The starting design was an antibody Fv set against an AlpA family phage regulatory protein from an unclassified Pseudomonas.

Target: MSDRLIKLPEVCAMIGRKRSKVYELTKNPDFPRPFKDGEHRQSPVYYSEKEIQEWIEKQKGSLRKAG

Starting design: VH: QVQLVESGGGLVKPGGSLRLSCAASGFTLSDSEMNWVRQAPGKGLEWVGRIKSKAEGGTTDHAAPVKGRFAISRDDSENTLYLQMNSLKTEDTAVYYCTTRGDSYFGGPLELEAVWGQGTMVTVSS VL: DIQMTQSPSSLSASVGDRVTITCRAGQSIDKELNWYQQKPGKAPKLLIYAADNLASGVPSRFSGSGSGTDFTLTISSLQREDFATYYCQQDDDLWSFGGGTKVEIK

Computed backbone of the complex, before any changes:
Amino acid sequence: MSDRLIKLPEVCAMIGRKRSKVYELTKNPDFPRPFKDGEHRQSPVYYSEKEIQEWIEKQKGSLRKAG
Amino acid sequence: QVQLVESGGGLVKPGGSLRLSCAASGFTLSDSEMNWVRQAPGKGLEWVGRIKSKAEGGTTDHAAPVKGRFAISRDDSENTLYLQMNSLKTEDTAVYYCTTRGDSYFGGPLELEAVWGQGTMVTVSS
Amino acid sequence: DIQMTQSPSSLSASVGDRVTITCRAGQSIDKELNWYQQKPGKAPKLLIYAADNLASGVPSRFSGSGSGTDFTLTISSLQREDFATYYCQQDDDLWSFGGGTKVEIK
């Protein structure tokens, strides 16, 4: 199954969180890191849909264990 | 280099119409939520409306004072945002800015950057 | 339409002073609150996003705090280039701005 490059609004929709929460999560090394498509400050920034989905699945496992 | 350039401002009589343009370069306009903000001379900033990104459905919202009179649209082939202003009133006199919500295309969550145009002046006067 | 109440409307300060500006939202907006700086004849410049994150290229003397309804912008040691008008802005969904705070040289 192919991956997709997605932007912050889709990330928010996928994880069900506001933008400020995604900013917090991005500071955590366990959260998928965004990609820059270029070397400049204004280069486009994307996330991997697949990595976000994998992170979601990991959170579900963690929550189930904690009970 | 990302740039937004507003144009189309000018002098218009009450009840008149005007269409503002915001030409974008260096990025694909439809990938970003775009907002119009105005500032009356000597006054503060006032949100006018927005158009969501194409991925978010491209829907629009407008501030109460302009709802029904103003309409936001974009032309993807021209990479240009528009603000159609109808039934203009003297209280619509302001500099009009277009701006991005920077986190939807550039800078990302770790390096957020908002891009603003230079503004275009609209004067509504008899 | 979320009302944003910003205070003070103006203040006078000297270079080196600690400056504090406050913003209150009419309902909880979590941390969906930005701060802008504007100088005469110029477009606004983003300083702080999501209540407490420094925007790209903004000096570390600027900081933001707060969550829910009460927010603060702090300039730890005012510099000559910081004399400007500051606006808070909520972006929980639709936008609204505070009335602004003009910071003037004493």

Residues marked HC or LC belong to the binder's heavy or light chain, each numbered sequentially, and unmarked residues belong to the target. Every structure here was computed, and every verdict on binding came from a prediction rather than a measurement.

CDR-H3 lay across the target, touching helical L8, R19, Y23 and T26 and reaching the loop around R41 and Q42. The light chain sat along K18 to K27, with salt bridges from LC D30 and LC D92 to K18 and from LC D91 to R19. This design was the first incumbent.

As a variant of the incumbent, HC D103->Y was a weaker predicted binder. In CDR-H3, the aspartate had formed a salt bridge with R19, hydrogen-bonded to Y23 and touched L8. Tyrosine contacted only R19, and the pose shifted, pulling the neighboring residues off K7, P9 and P44. In this setting the ring apparently could not make up for the lost charge pair.

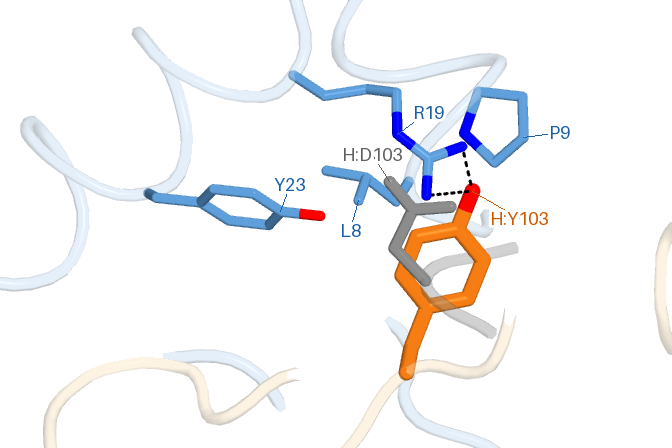
HC D103->Y near L8, P9, R19 and Y23, with the old side chain gray, the new one orange and target residues blue. Throughout, dashed lines are the polar contacts of just the one model drawn; the text counts only contacts that most of the models share.

HC D103->R with LC E32->W/S56->E/D92->N amounted to a large downgrade in predicted binding. The mutant could not be placed reliably, so its contacts were unknown. The original residues had engaged R19, S20, R41 and K18. Removing acids and adding an arginine near a basic patch plausibly hurt, though no single change could be blamed.

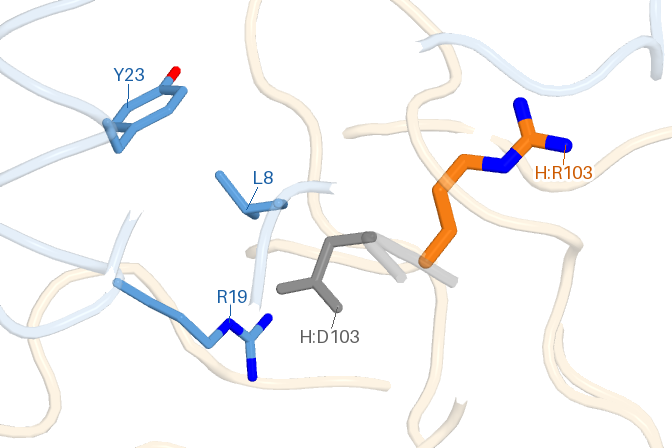
HC D103->R with target L8, R19 and Y23.

Relative to the incumbent, HC R101->V/P109->L seemed to favor complex formation in the model. Valine made no lasting contact, but it removed a positive charge from beside R19. Leucine touched K27, whereas proline had rested against Y23, T26 and Y47. The pose shifted, bringing HC Y105 onto P34 and into a backbone hydrogen bond with K36. Either charge relief or the reseated loop might have helped. The mutant became the incumbent.

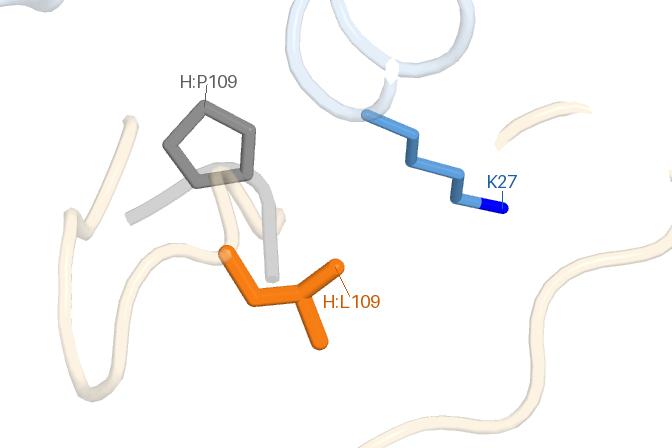
HC P109->L near K27, with the old binder laid onto the new pose.

The HC E113->F change was predicted to help binding. Near the end of CDR-H3, glutamate had made a salt bridge with R41 and a hydrogen bond to Q42. Phenylalanine gave up both and lay against Q42, while LC S56 picked up a hydrogen bond to R41. A ring covering the glutamine was apparently worth more than the ion pair, which water can readily compete with. This change was carried forward.

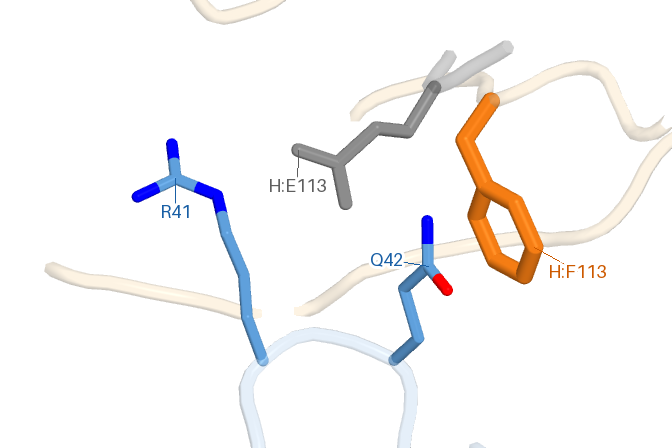
HC E113->F beside R41 and Q42.

HC D103->F/S104->I/Y105->I with LC D30->G came out as strongly affinity-reducing in the prediction. The new CDR-H3 side chains all found contacts: phenylalanine with L8 and Y23, and the isoleucines with R41 and the stretch around P34. However, the salt bridges from HC D103 to R19 and LC D30 to K18 disappeared, as did backbone hydrogen bonds involving R41 and K36. Hydrophobic contact seemed a poor trade for losing so much polar pairing at once.

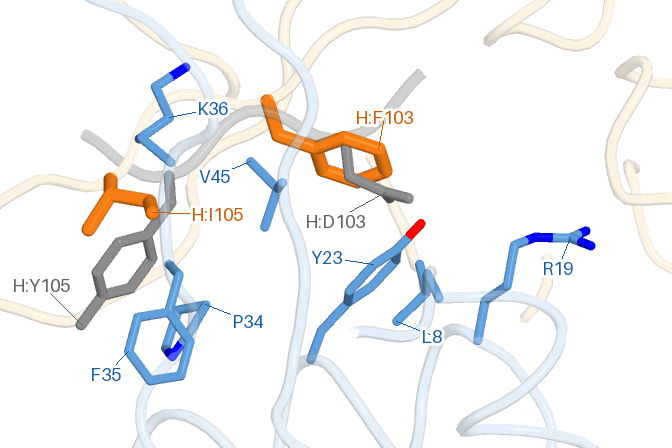
HC Y105->I/D103->F among L8, R19, Y23, P34, K36 and V45.

My read on HC L110->M with LC N53->E was probably no real difference in predicted affinity. Methionine kept the leucine's contacts with Y23 and T26 and exchanged L8 for V45. In CDR-L2, glutamate turned a glancing approach to K27 into a salt bridge, but the one between LC K31 and E24 was lost. Gains and losses may have canceled, and the incumbent stayed.

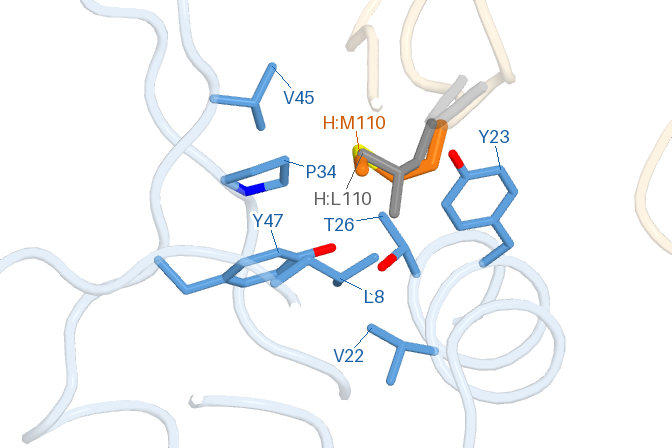
HC L110->M near L8, Y23, T26 and V45.

As a variant of the incumbent, HC F113->Y was predicted to bind about equally well. Tyrosine lay against Q42 as phenylalanine had, and its hydroxyl found no target partner. The shared ring appeared to be the useful part, and phenylalanine was kept.

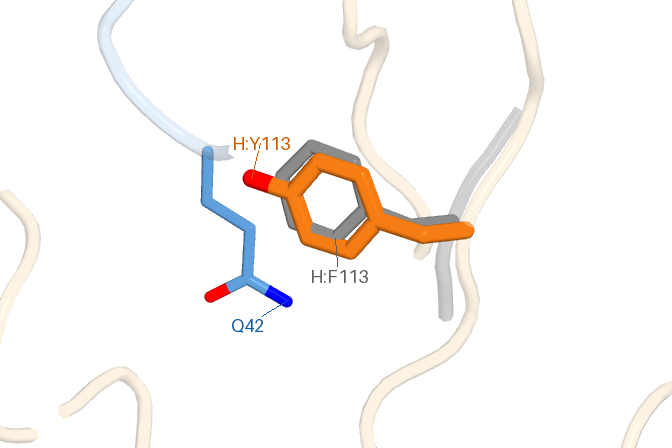
HC F113->Y beside Q42.

HC L110->F/L112->G was a steep downgrade in modelled binding. Phenylalanine still reached Y23 and T26 but traded L8 for V45, and glycine all but abandoned the leucine's contact with Y23. HC Y105 also stopped resting against K36. Since methionine had made the same trade without evident cost, the rigid ring or a loop loosened by glycine seemed the likelier cause.

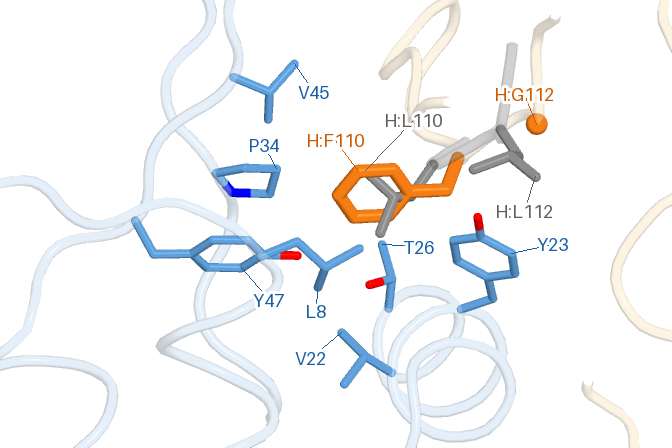
HC L110->F/L112->G near L8, Y23, T26 and V45.

Relative to the incumbent, LC S56->G seemed to leave predicted complex formation unaffected. The CDR-L2 serine had hydrogen-bonded to R41, which glycine only grazed. That bond evidently contributed little, perhaps because water could replace it. Serine stayed.

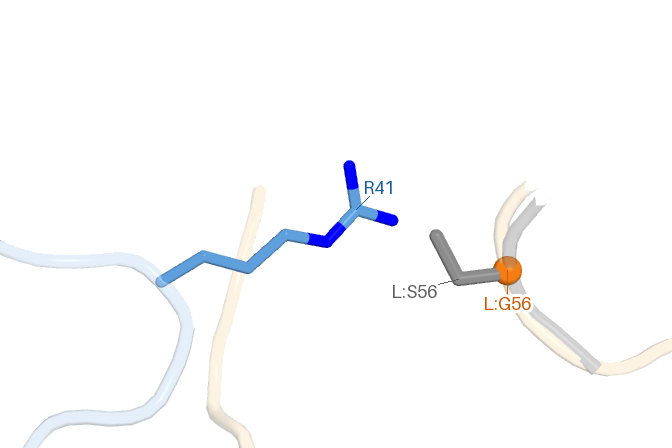
LC S56->G near R41.

The combination of HC Y105->Q with LC E32->S was predicted to hurt binding. Glutamine retained P34 and the backbone bond with K36 but lost V45. In CDR-L1, the glutamate had leaned on K18 and hydrogen-bonded to both the side chain and backbone of S20, whereas serine scarcely reached S20. The salt bridge from LC D30 to K18 also went. Either the missing ring or the shortened polar side chain could have been responsible.

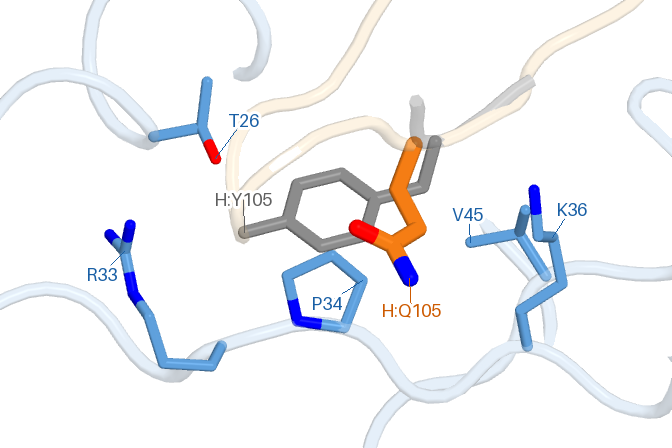
HC Y105->Q near R33, P34, K36 and V45.

HC D103->E/Y105->W registered as affinity-neutral in the prediction. The longer acid left R19 and Y23 and formed a salt bridge with K7. Tryptophan preserved the P34 and K36 contacts and touched R33 in place of V45. Keeping both a charge pair and a broad ring may have explained the tie. Neither change was adopted.

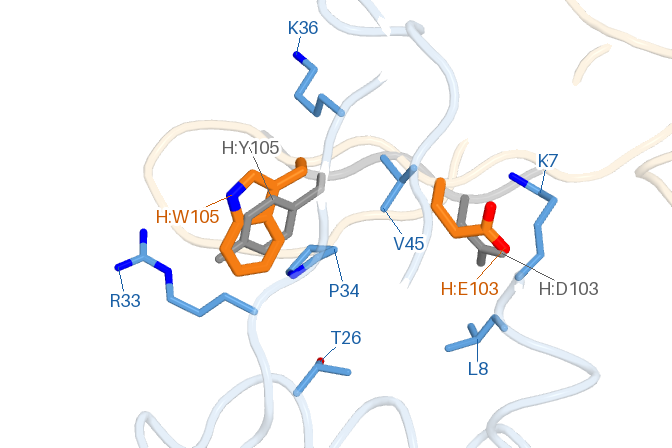
HC Y105->W/D103->E among K7, L8, R33, P34, K36 and V45.

I read HC S104->A as probably making no difference to computed affinity. Serine's hydrogen bond to the R41 backbone gave way to simple contact with R41, and HC Y105 gained a hydrogen bond to R33. The serine hydroxyl looked dispensable, but the incumbent stood.

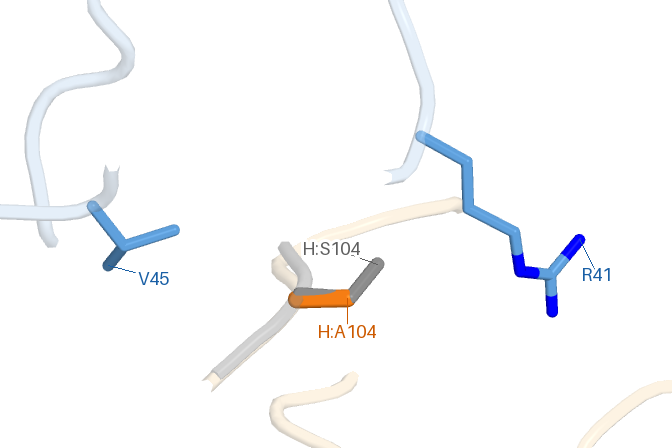
HC S104->A near R41 and V45.

As a variant of the incumbent, LC E32->K/Y49->N was a much weaker predicted binder. Lysine lost the glutamate's hold on K18 and S20, and asparagine lost the framework tyrosine's contact with Y23. Neither new residue engaged the target steadily, and neighboring light-chain contacts with K18, S20 and E24 fell away. A positive charge near K18 and R19 was probably unwelcome, though its effect could not be separated from that of removing the ring.

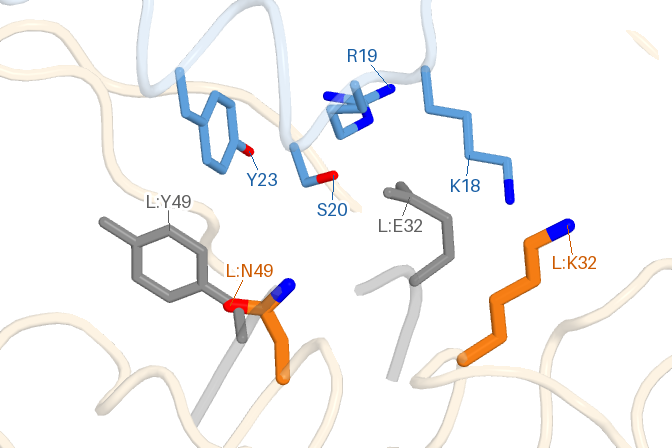
LC E32->K/Y49->N facing K18, R19, S20 and Y23.

HC V101->R/D103->Y/F106->L/L109->P counted as an upgrade to predicted binding. Two of these changes restored starting residues: arginine returned beside R19 despite the like charge, and proline touched K27, which the leucine had by then left. Tyrosine gave up the aspartate's salt bridge to R19 and lay against L8 and Y23, while the new leucine took over the contact with R41. Backbone hydrogen bonds formed from HC V2 to Q42 and from HC L110 to T26.

This mutant became the incumbent. It differed from the unsuccessful HC D103->Y mutant only at HC 106 and HC 113, which suggested that the tyrosine's value depended on how the rest of the loop sat.

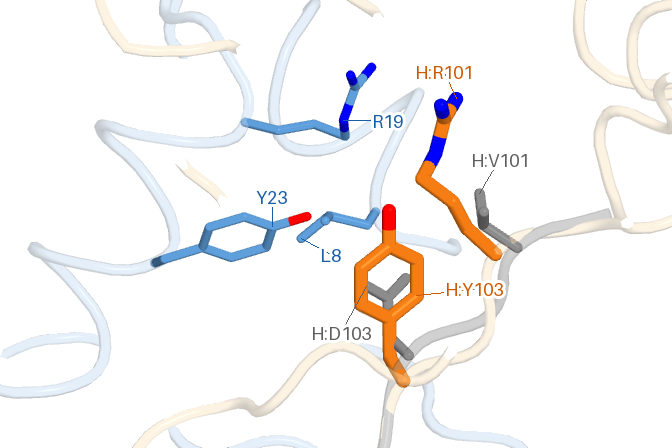
HC D103->Y/V101->R near L8, R19 and Y23.

Relative to the incumbent, HC A55->G/L112->M with LC E32->Q/D92->E appeared to leave modelled complex formation unaffected. Both heavy-chain positions had little contact before or after. Glutamine preserved the hydrogen bonds to S20, and the new glutamate kept the salt bridge with K18. This suggested that reach and hydrogen bonding mattered more than negative charge at LC 32. The incumbent was retained.

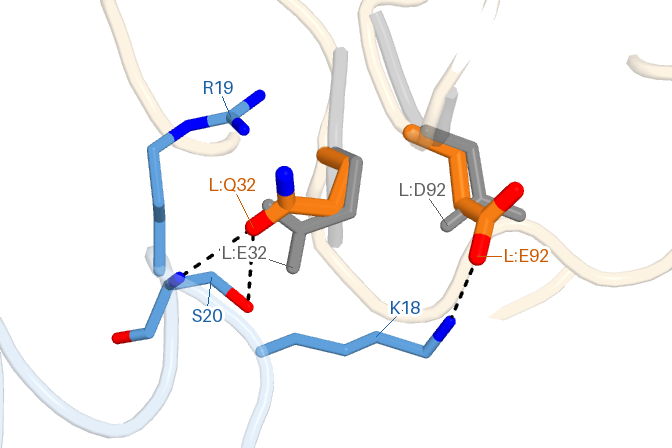
LC E32->Q/D92->E beside K18, R19 and S20.

The HC G108->Y change hurt predicted binding. The CDR-H3 glycine had only brushed T26, and tyrosine found no stable partner, while HC V2 lost its backbone bond to Q42. The local contacts explained little, but the loop may have needed glycine's backbone freedom.

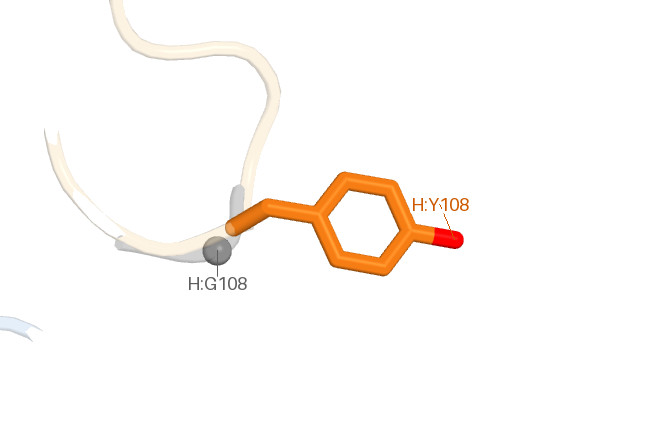
HC G108->Y, with no target residue close enough to be drawn.

HC Y105->I was annotated as affinity-reducing in the model. Isoleucine touched P34, K36 and V45 but lost the tyrosine's contact with R33 and its backbone bond with K36. Contacts elsewhere with R19, R41 and Q42 also lapsed. This isolated change suggested that a broad ring seated the loop better than a branched aliphatic side chain.

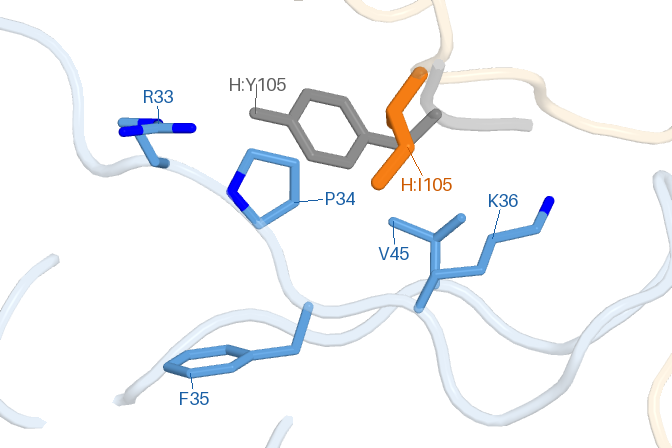
HC Y105->I near R33, P34, K36 and V45.

My read on HC E56->D/Y105->F/L106->F/F113->Y was probably a large loss in predicted affinity. The shorter CDR-H2 acid no longer reached P9, and HC F106 failed to keep the leucine's contact with R41. HC F105 lost R33 and the K36 backbone bond, as isoleucine had, so a ring alone did not guarantee that arrangement. HC Y113 gained hydrogen bonds to R41 and Q42, which apparently could not offset the losses.

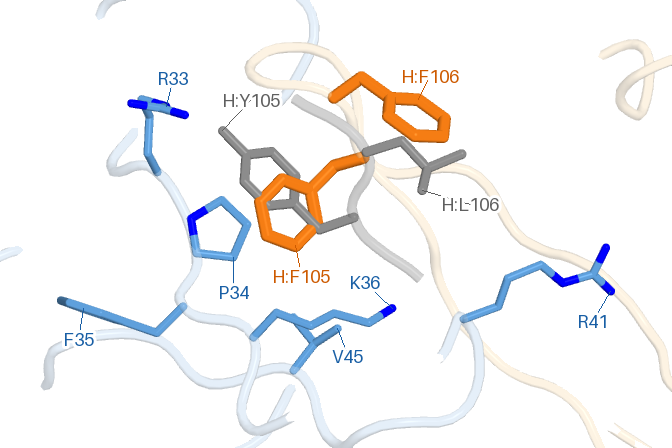
HC Y105->F/L106->F near R33, P34, K36, R41 and V45.

The best design overall was the incumbent produced by HC V101->R/D103->Y/F106->L/L109->P. After the reversions, it differed from the start only by HC D103->Y/F106->L/E113->F. It was predicted to bind far better than the starting design, with a confidently modelled interface.

Final design: VH: QVQLVESGGGLVKPGGSLRLSCAASGFTLSDSEMNWVRQAPGKGLEWVGRIKSKAEGGTTDHAAPVKGRFAISRDDSENTLYLQMNSLKTEDTAVYYCTTRGYSYLGGPLELFAVWGQGTMVTVSS VL: DIQMTQSPSSLSASVGDRVTITCRAGQSIDKELNWYQQKPGKAPKLLIYAADNLASGVPSRFSGSGSGTDFTLTISSLQREDFATYYCQQDDDLWSFGGGTKVEIK

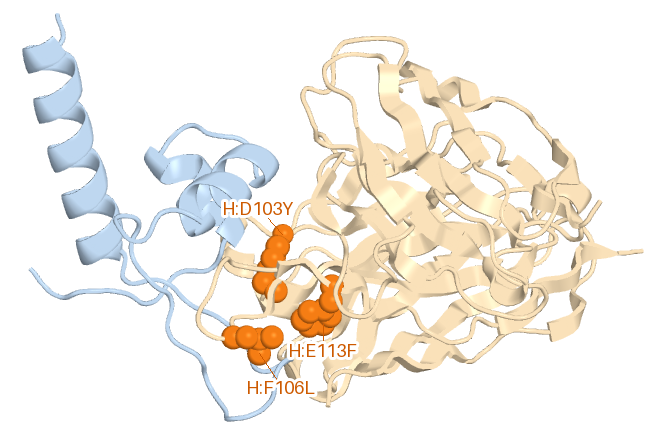
The final complex, with the target pale blue, the binder pale orange and side chains that differ from the start as orange spheres.

Against this target, the predictions favored an acidic light-chain edge paired with an aromatic and aliphatic CDR-H3. The best design kept acids at LC 30, LC 91 and LC 92 for K18 and R19, and tyrosine at LC 49 against Y23. LC 32 appeared to need a long hydrogen-bonding side chain, glutamate or glutamine, for S20.

In CDR-H3, the clearest single gain was an aromatic ring at HC 113 over Q42. The predictions also favored tyrosine at HC 105 along R33, P34 and K36, with tryptophan tolerated in one combination, and leucine or methionine at HC 110 near T26. Tyrosine at HC 103 suited L8 and Y23 only in the later loop, which had leucine at HC 106 against R41. The hydroxyls at HC 104 and LC 56 mattered little.

The predictions disfavored bulk at HC 108 and isoleucine at HC 105. They also disfavored combinations that stripped the contacts with K18 and S20 or replaced acids facing that basic patch with lysine or arginine, although the native arginine at HC 101 was tolerated there.